The target is a putative orphan protein from Pseudoalteromonas tunicata: MQWVRMINIFITMPFACQAIVVIDTLKDHAQLGRFFNAKFKCLTSPNQEIRRQVTLRGHTFIEKIDFSDAHTIEYHIEGQGPVKNHQARIWATPLTTGCQLHYSIQCQALNWQPSWLVKLIIKHDISRALAKLRAYCDGR

The starting design is a 79-residue minibinder: NEKEEILEDMIELAEDLEEYLKKKGFSDETIEDVMAQFEKIKKKAEEAGDSAESALDIREALIQFAYMVVEFVHKRRNQ

Predicted structure:
Amino acid sequence: MQWVRMINIFITMPFACQAIVVIDTLKDHAQLGRFFNAKFKCLTSPNQEIRRQVTLRGHTFIEKIDFSDAHTIEYHIEGQGPVKNHQARIWATPLTTGCQLHYSIQCQALNWQPSWLVKLIIKHDISRALAKLRAYCDGR
Amino acid sequence: NEKEEILEDMIELAEDLEEYLKKKGFSDETIEDVMAQFEKIKKKAEEAGDSAESALDIREALIQFAYMVVEFVHKRRNQ
């Protein structure tokens, strides 16, 4: 059958802020460069669809927001990008104080790239972004 | 905990890295030399504190090492 290795990444992190505050911060698409080492530009889209242009590590690609509510954001890379078959979900579950943020990514490396390298880079980028997000949200 | 997560990631990465080098046709001796350098990073990770800052520093070192390995492999195949 196919020998394509799926990359699966799951990161979880506690926040002192309430879930809605953390998720609302992540919904500010034009300001995500504050946390991610990337440039973000909101695009005009019909029918209230939300798309953002991302420039990251020399790649420019489009992310479409597939779903969002008070506690969840789902998105994927639309069209050509640095990986293929990309899907991502961010969600927050309330705790007694604060929340637990979860970040899930599935994708496949492009044919010429080692999957282990792509996984390492993505996990680093997300871990760094979440640490910055927590410092911002929790005032630290 | 970020330190435990990194150490678990490094176990998987070590296996992936050896497999990658074997598939590229490198000798056992060359693979051992590359993995000896990887072990130095693993030792630093084991000795590091359990802070988020320490964890990010280790991940950056792993990425730089990974780039050097891929570049080394690319050079050998282009000679």

The site centers on a target helix, hydrophobic around W116, L120 and I121 and basic at K119, K123, R128 and R134. The binder's first helix supplies acidic side chains and surrounds W116 with L13, L17 and Y20, while its third helix lays mostly nonpolar residues alongside. All structures and binding outcomes here are computed, not measured. Each mutant is compared with the reference, the best design so far, and mutations are always in the binder.

With Y20→V and A52→Q, predicted affinity drops sharply. The model cannot place this mutant reliably. Valine lacks the ring that Y20 rests against target P114 and W116, while A52 only grazed target R134, but the two effects cannot be separated.

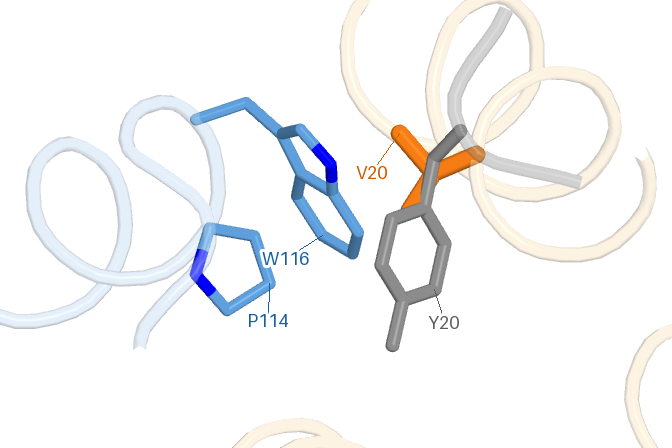
Y20→V beside target P114 and W116, with the old side chain gray, the new one orange and target residues blue. Dashes in these pictures mark polar contacts in a single prediction; some don't hold up in repeat predictions, and the text doesn't count them.

Given L13→F, A52→P and L56→D, the mutant is expected to bind far less well than the reference. F13 reaches target L120 as well as W116. D56 forms a salt bridge with target R128 but leaves S127, and binder E2 loses target R134. P52 makes no lasting contact and may strain its helix.

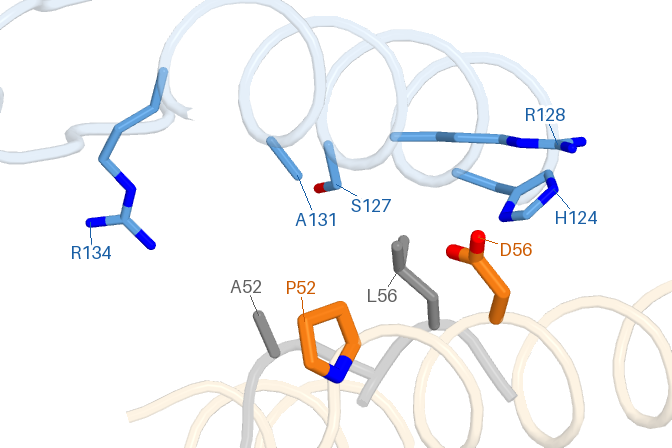
L56→D and A52→P near target S127, R128 and R134.

The E5→V, E12→H, L56→F mutant performs much worse in the prediction. F56 extends leucine's contacts to target A131, but the salt bridges from positions 5 and 12 to target K123 and K119 disappear, as does E2's to R134. The added packing probably cannot repay the lost charge pairing.

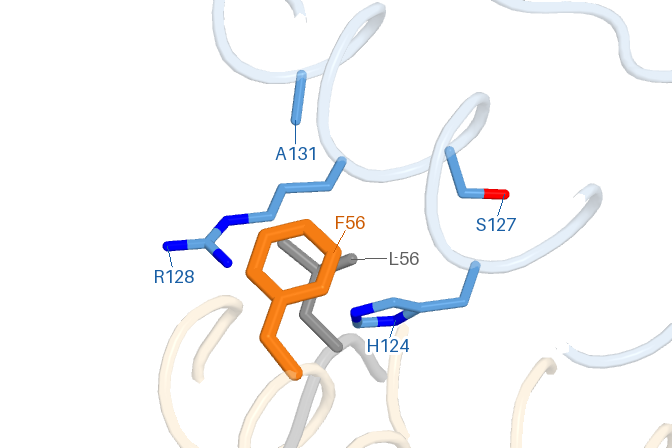
L56→F with target S127, R128 and A131.

For E2→P, D9→A and I63→A, the computed verdict is strongly unfavorable. No dependable binding mode emerges. The mutations remove the acids facing target R134 and K123, along with most of the side chain that met L120 and H124.

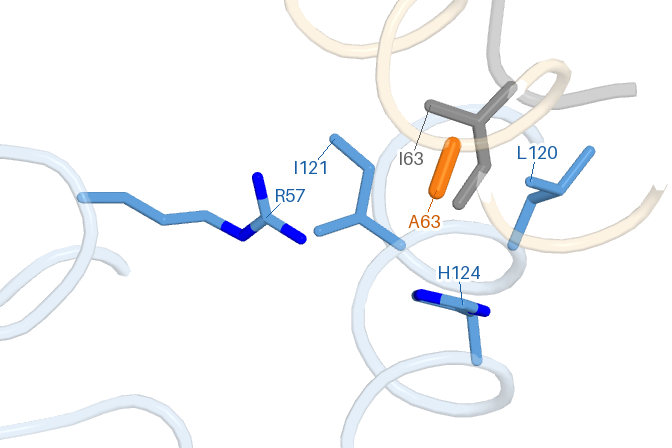
I63→A with target L120, I121 and H124.

Predicted affinity falls steeply with D9→Y and L17→V. Y9 lies against target L120 and K123 but cannot form aspartate's salt bridge to the lysine. V17 still touches target W116, though valine is a poorer helix former than leucine. The binder also loses its contacts with target R134 and S127.

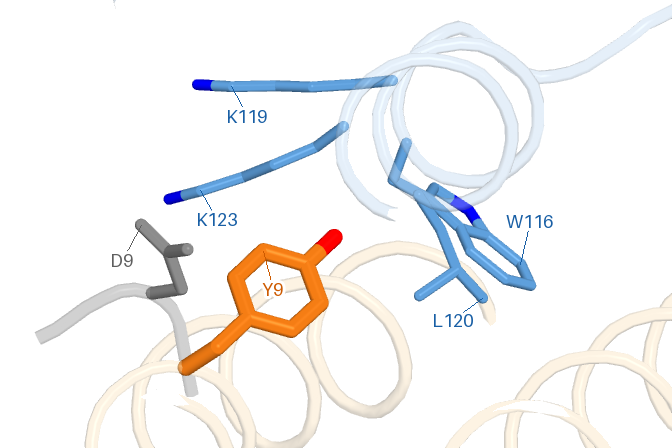
D9→Y with target L120 and K123.

Given I63→V alone, the mutant is expected to surpass the reference. Valine keeps the contacts with target L120 and H124, and binder Y67 gains a hydrogen bond to target R57. The shorter side chain may let the helix settle differently. This mutant becomes the reference.

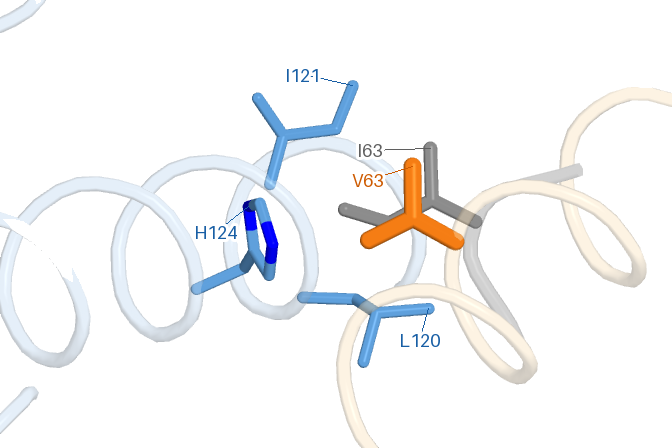
I63→V with target L120, I121 and H124.

The D16→N, L56→F, A66→D mutant is modelled to perform far worse, and the binder shifts. N16 stays on target W116 but loses the salt bridge to R5. F56 slides to target A131 and K132, while D66 leaves W116 for I121 and H124, hydrogen bonding to the latter. A carboxylate plausibly suits the tryptophan surface poorly, though no single mutation can be blamed.

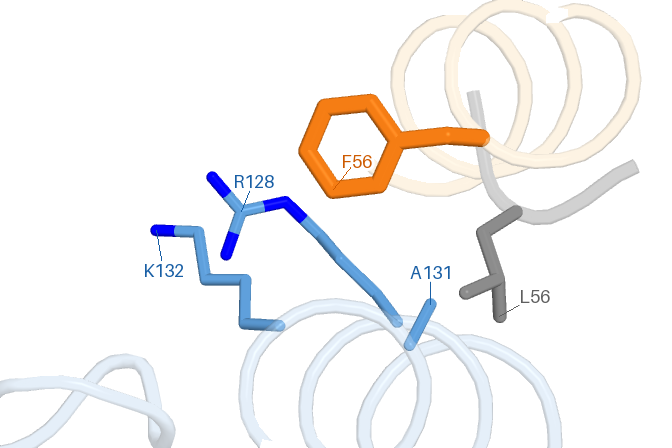
L56→F near target R128, A131 and K132, with the old binder laid onto the new pose.

For D9→E, Y20→F and A66→K, the predicted verdict is heavily unfavorable. The mutant finds no trustworthy placement. The first two changes are conservative, whereas the third puts a long, charged side chain where alanine met target W116, making it a suspect, though an unproven one.

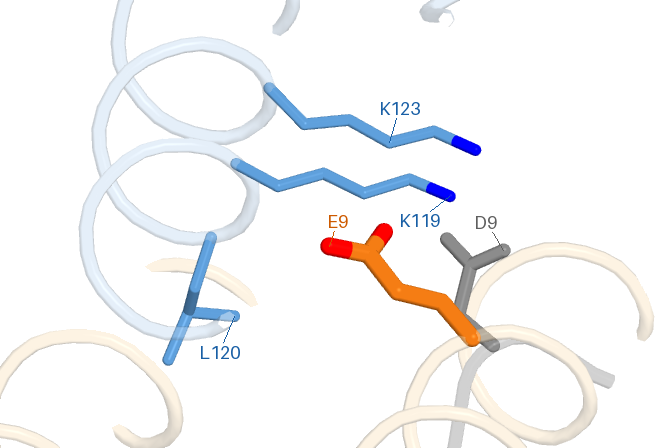
D9→E near target K119, L120 and K123, with the mutant laid onto the earlier design's pose.

With E2→D and R59→F, computed affinity goes far down. The shorter D2 no longer holds target R134. F59 keeps target H124 and removes a positive charge from beside K123, which might seem helpful. However, the binder moves, making new contacts with target R57, W112 and P114 while E12 loses its salt bridge to K119.

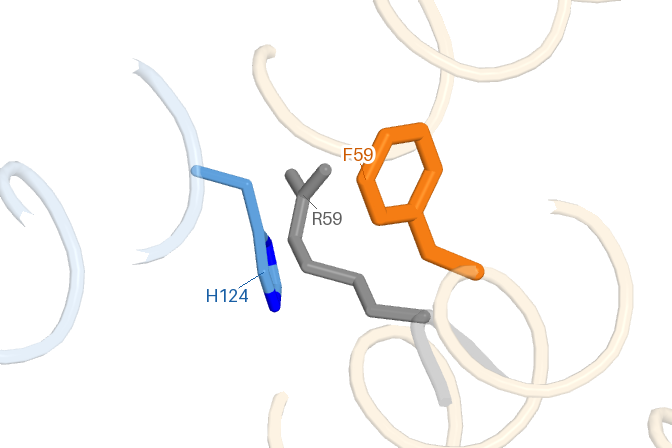
R59→F with target H124, the old binder laid onto the new pose.

Given E5→R, the mutant is expected to fall short of the reference. A salt bridge with target K123 gives way to a hydrogen bond with T12, and binder E2 and R59 lose target R134 and K123, respectively. Reversing the charge beside this basic surface is the likely cost.

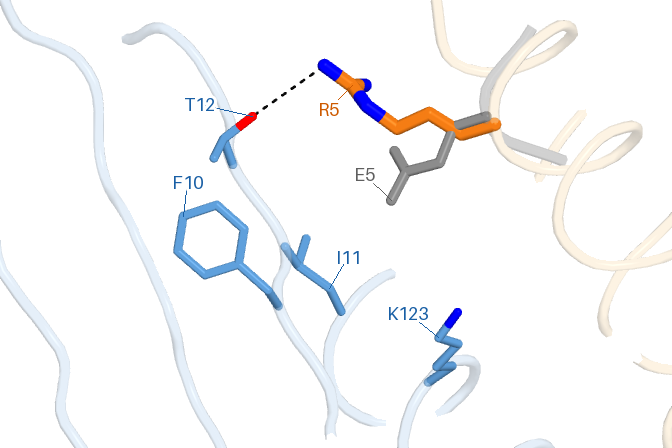
E5→R with target T12 and K123.

The E5→P, Y20→E mutant performs far worse in the model, which cannot settle on a complex. Proline removes the acid facing target K123 and may disturb the first helix. Glutamate replaces the ring against target P114 and W116 with a charge.

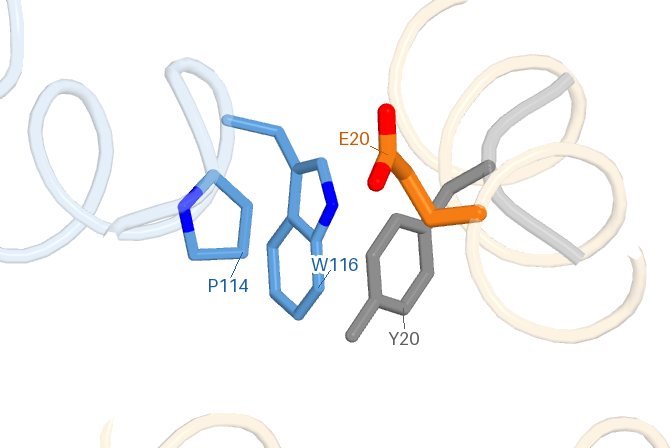
Y20→E with target P114 and W116.

For Y20→W, the computed verdict is unfavorable. Tryptophan covers the same target residues, P114 and W116, but binder L13 loses the contact it makes with target L120 in the reference. The larger ring may nudge the first helix.

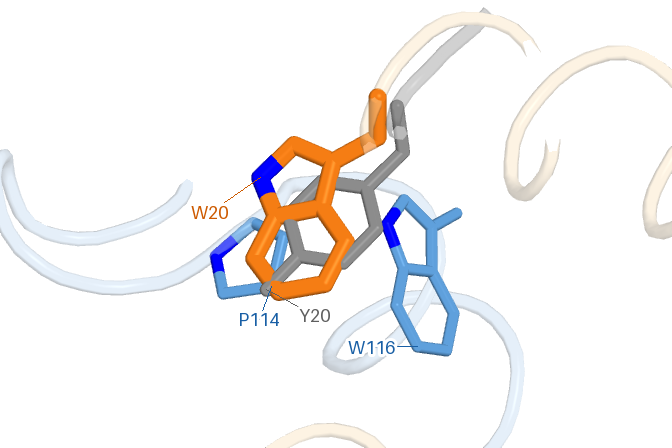
Y20→W with target P114 and W116.

Predicted affinity rises with E2→F and K75→R. Position 2 trades its salt bridge with target R134 for nonpolar contact with M13, on a target strand. Position 75 has no persistent target contact before or after. The new packing is the more visible explanation, but neither mutation is tested alone. Both carry forward in the new reference.

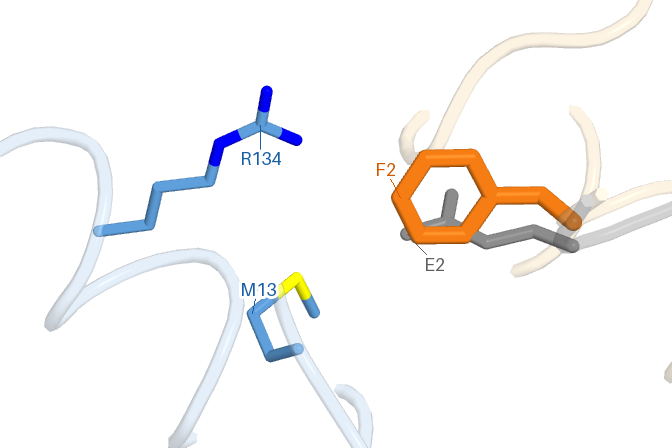
E2→F with target M13 and R134.

Given Y20→W on this background, the mutant is expected to roughly equal the reference. The ring again meets target P114 and W116, this time with no contact lost elsewhere. The extra bulk appears to buy nothing, and tyrosine stays.

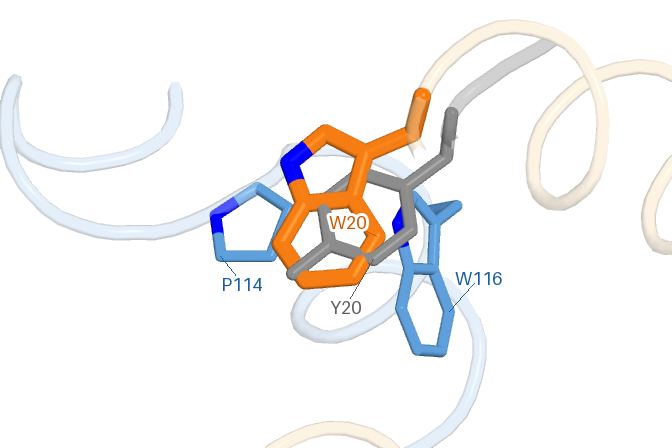
Y20→W in the F2 background, with target P114 and W116.

The L56→K mutant is predicted to perform far worse. Leucine lay against target S127 and R128, whereas lysine only brushes H124. This single change suggests that the position needs close packing and tolerates a positive charge near R128 badly.

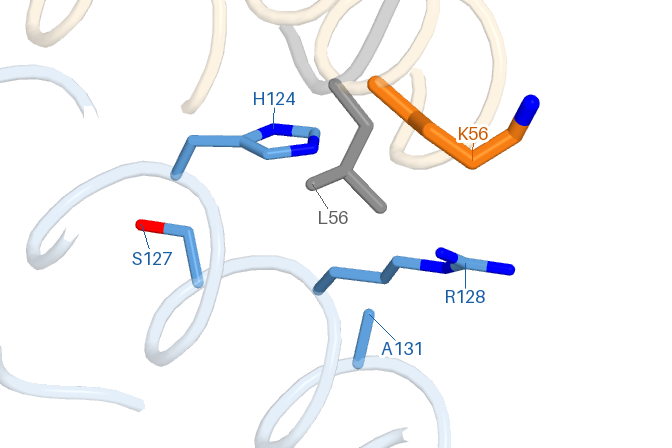
L56→K with target H124, S127 and R128.

For F2→S, A66→M and Y67→F, the modelled verdict is strongly unfavorable. S2 lets go of target M13, and F67 keeps I121 but lacks the hydroxyl that bonded to R57. M66 adds target L120 to W116. New contacts form along the third helix, but the first loses its salt bridges from E5 to target K123 and E12 to K119.

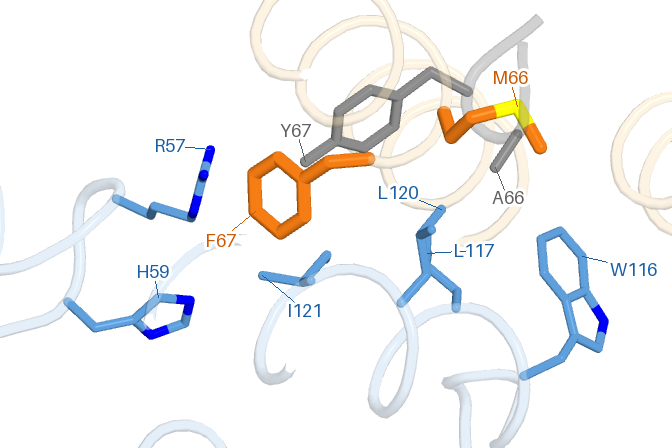
A66→M and Y67→F with target R57, W116, L120 and I121.

With L17→M, A52→L and V63→L, predicted affinity goes up. M17 stays on target W116. L52 reaches target M13 and A131, where alanine made no lasting contact, and L63 adds I121 to L120 and H124. Binder F2 gains target P14, R59 hydrogen bonds to S127, and Y67 meets L117, although E5 loses its bridge to K123. Broader nonpolar coverage probably explains the gain, which belongs to the set as a whole. All three mutations are kept.

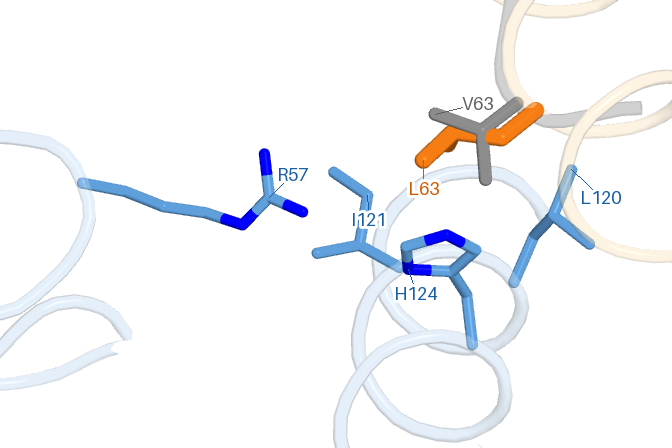
V63→L with target L120, I121 and H124.

That mutant is the best overall, with a confidently modelled interface and far better predicted binding than the start. It carries E2→F, L17→M, A52→L, I63→L and K75→R: NFKEEILEDMIELAEDMEEYLKKKGFSDETIEDVMAQFEKIKKKAEEAGDSLESALDIREALLQFAYMVVEFVHRRRNQ

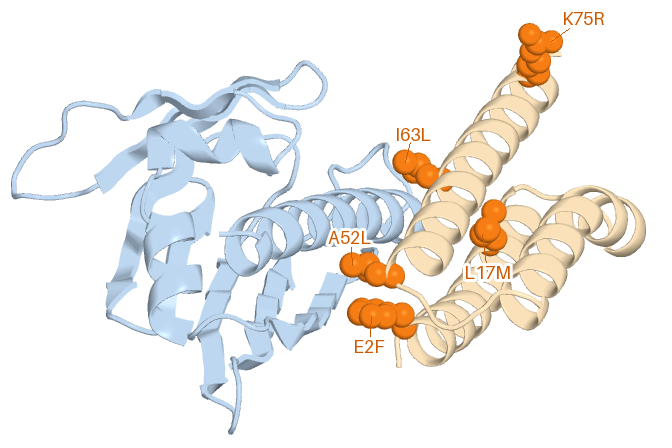
The final complex, with the target pale blue, the binder pale orange and side chains that differ from the start as orange spheres.

For this target, the predictions favor a nonpolar core bordered by acids. Around target W116, they favor tyrosine at binder position 20, methionine or leucine at 17, alanine at 66 and valine at 70. Binder L13, L62 and a valine or leucine at 63 cover target L120. L56 lies against target S127 and R128, and the best design extends the packing to M13 with F2 and L52, though their separate contributions are unknown.

On the polar side, the favored designs keep binder D9, E12 and D16 opposite target K123, K119 and R5, with Y67 hydrogen bonding to R57 and R59 beside H124. The clearest things to avoid are positive charges at 5 and 56, and tryptophan at 20 is neutral at best. Evidence from combined mutations also argues, less firmly, against helix prolines, charges at 20 or 66, and giving up the acids at 9, 12 and 16.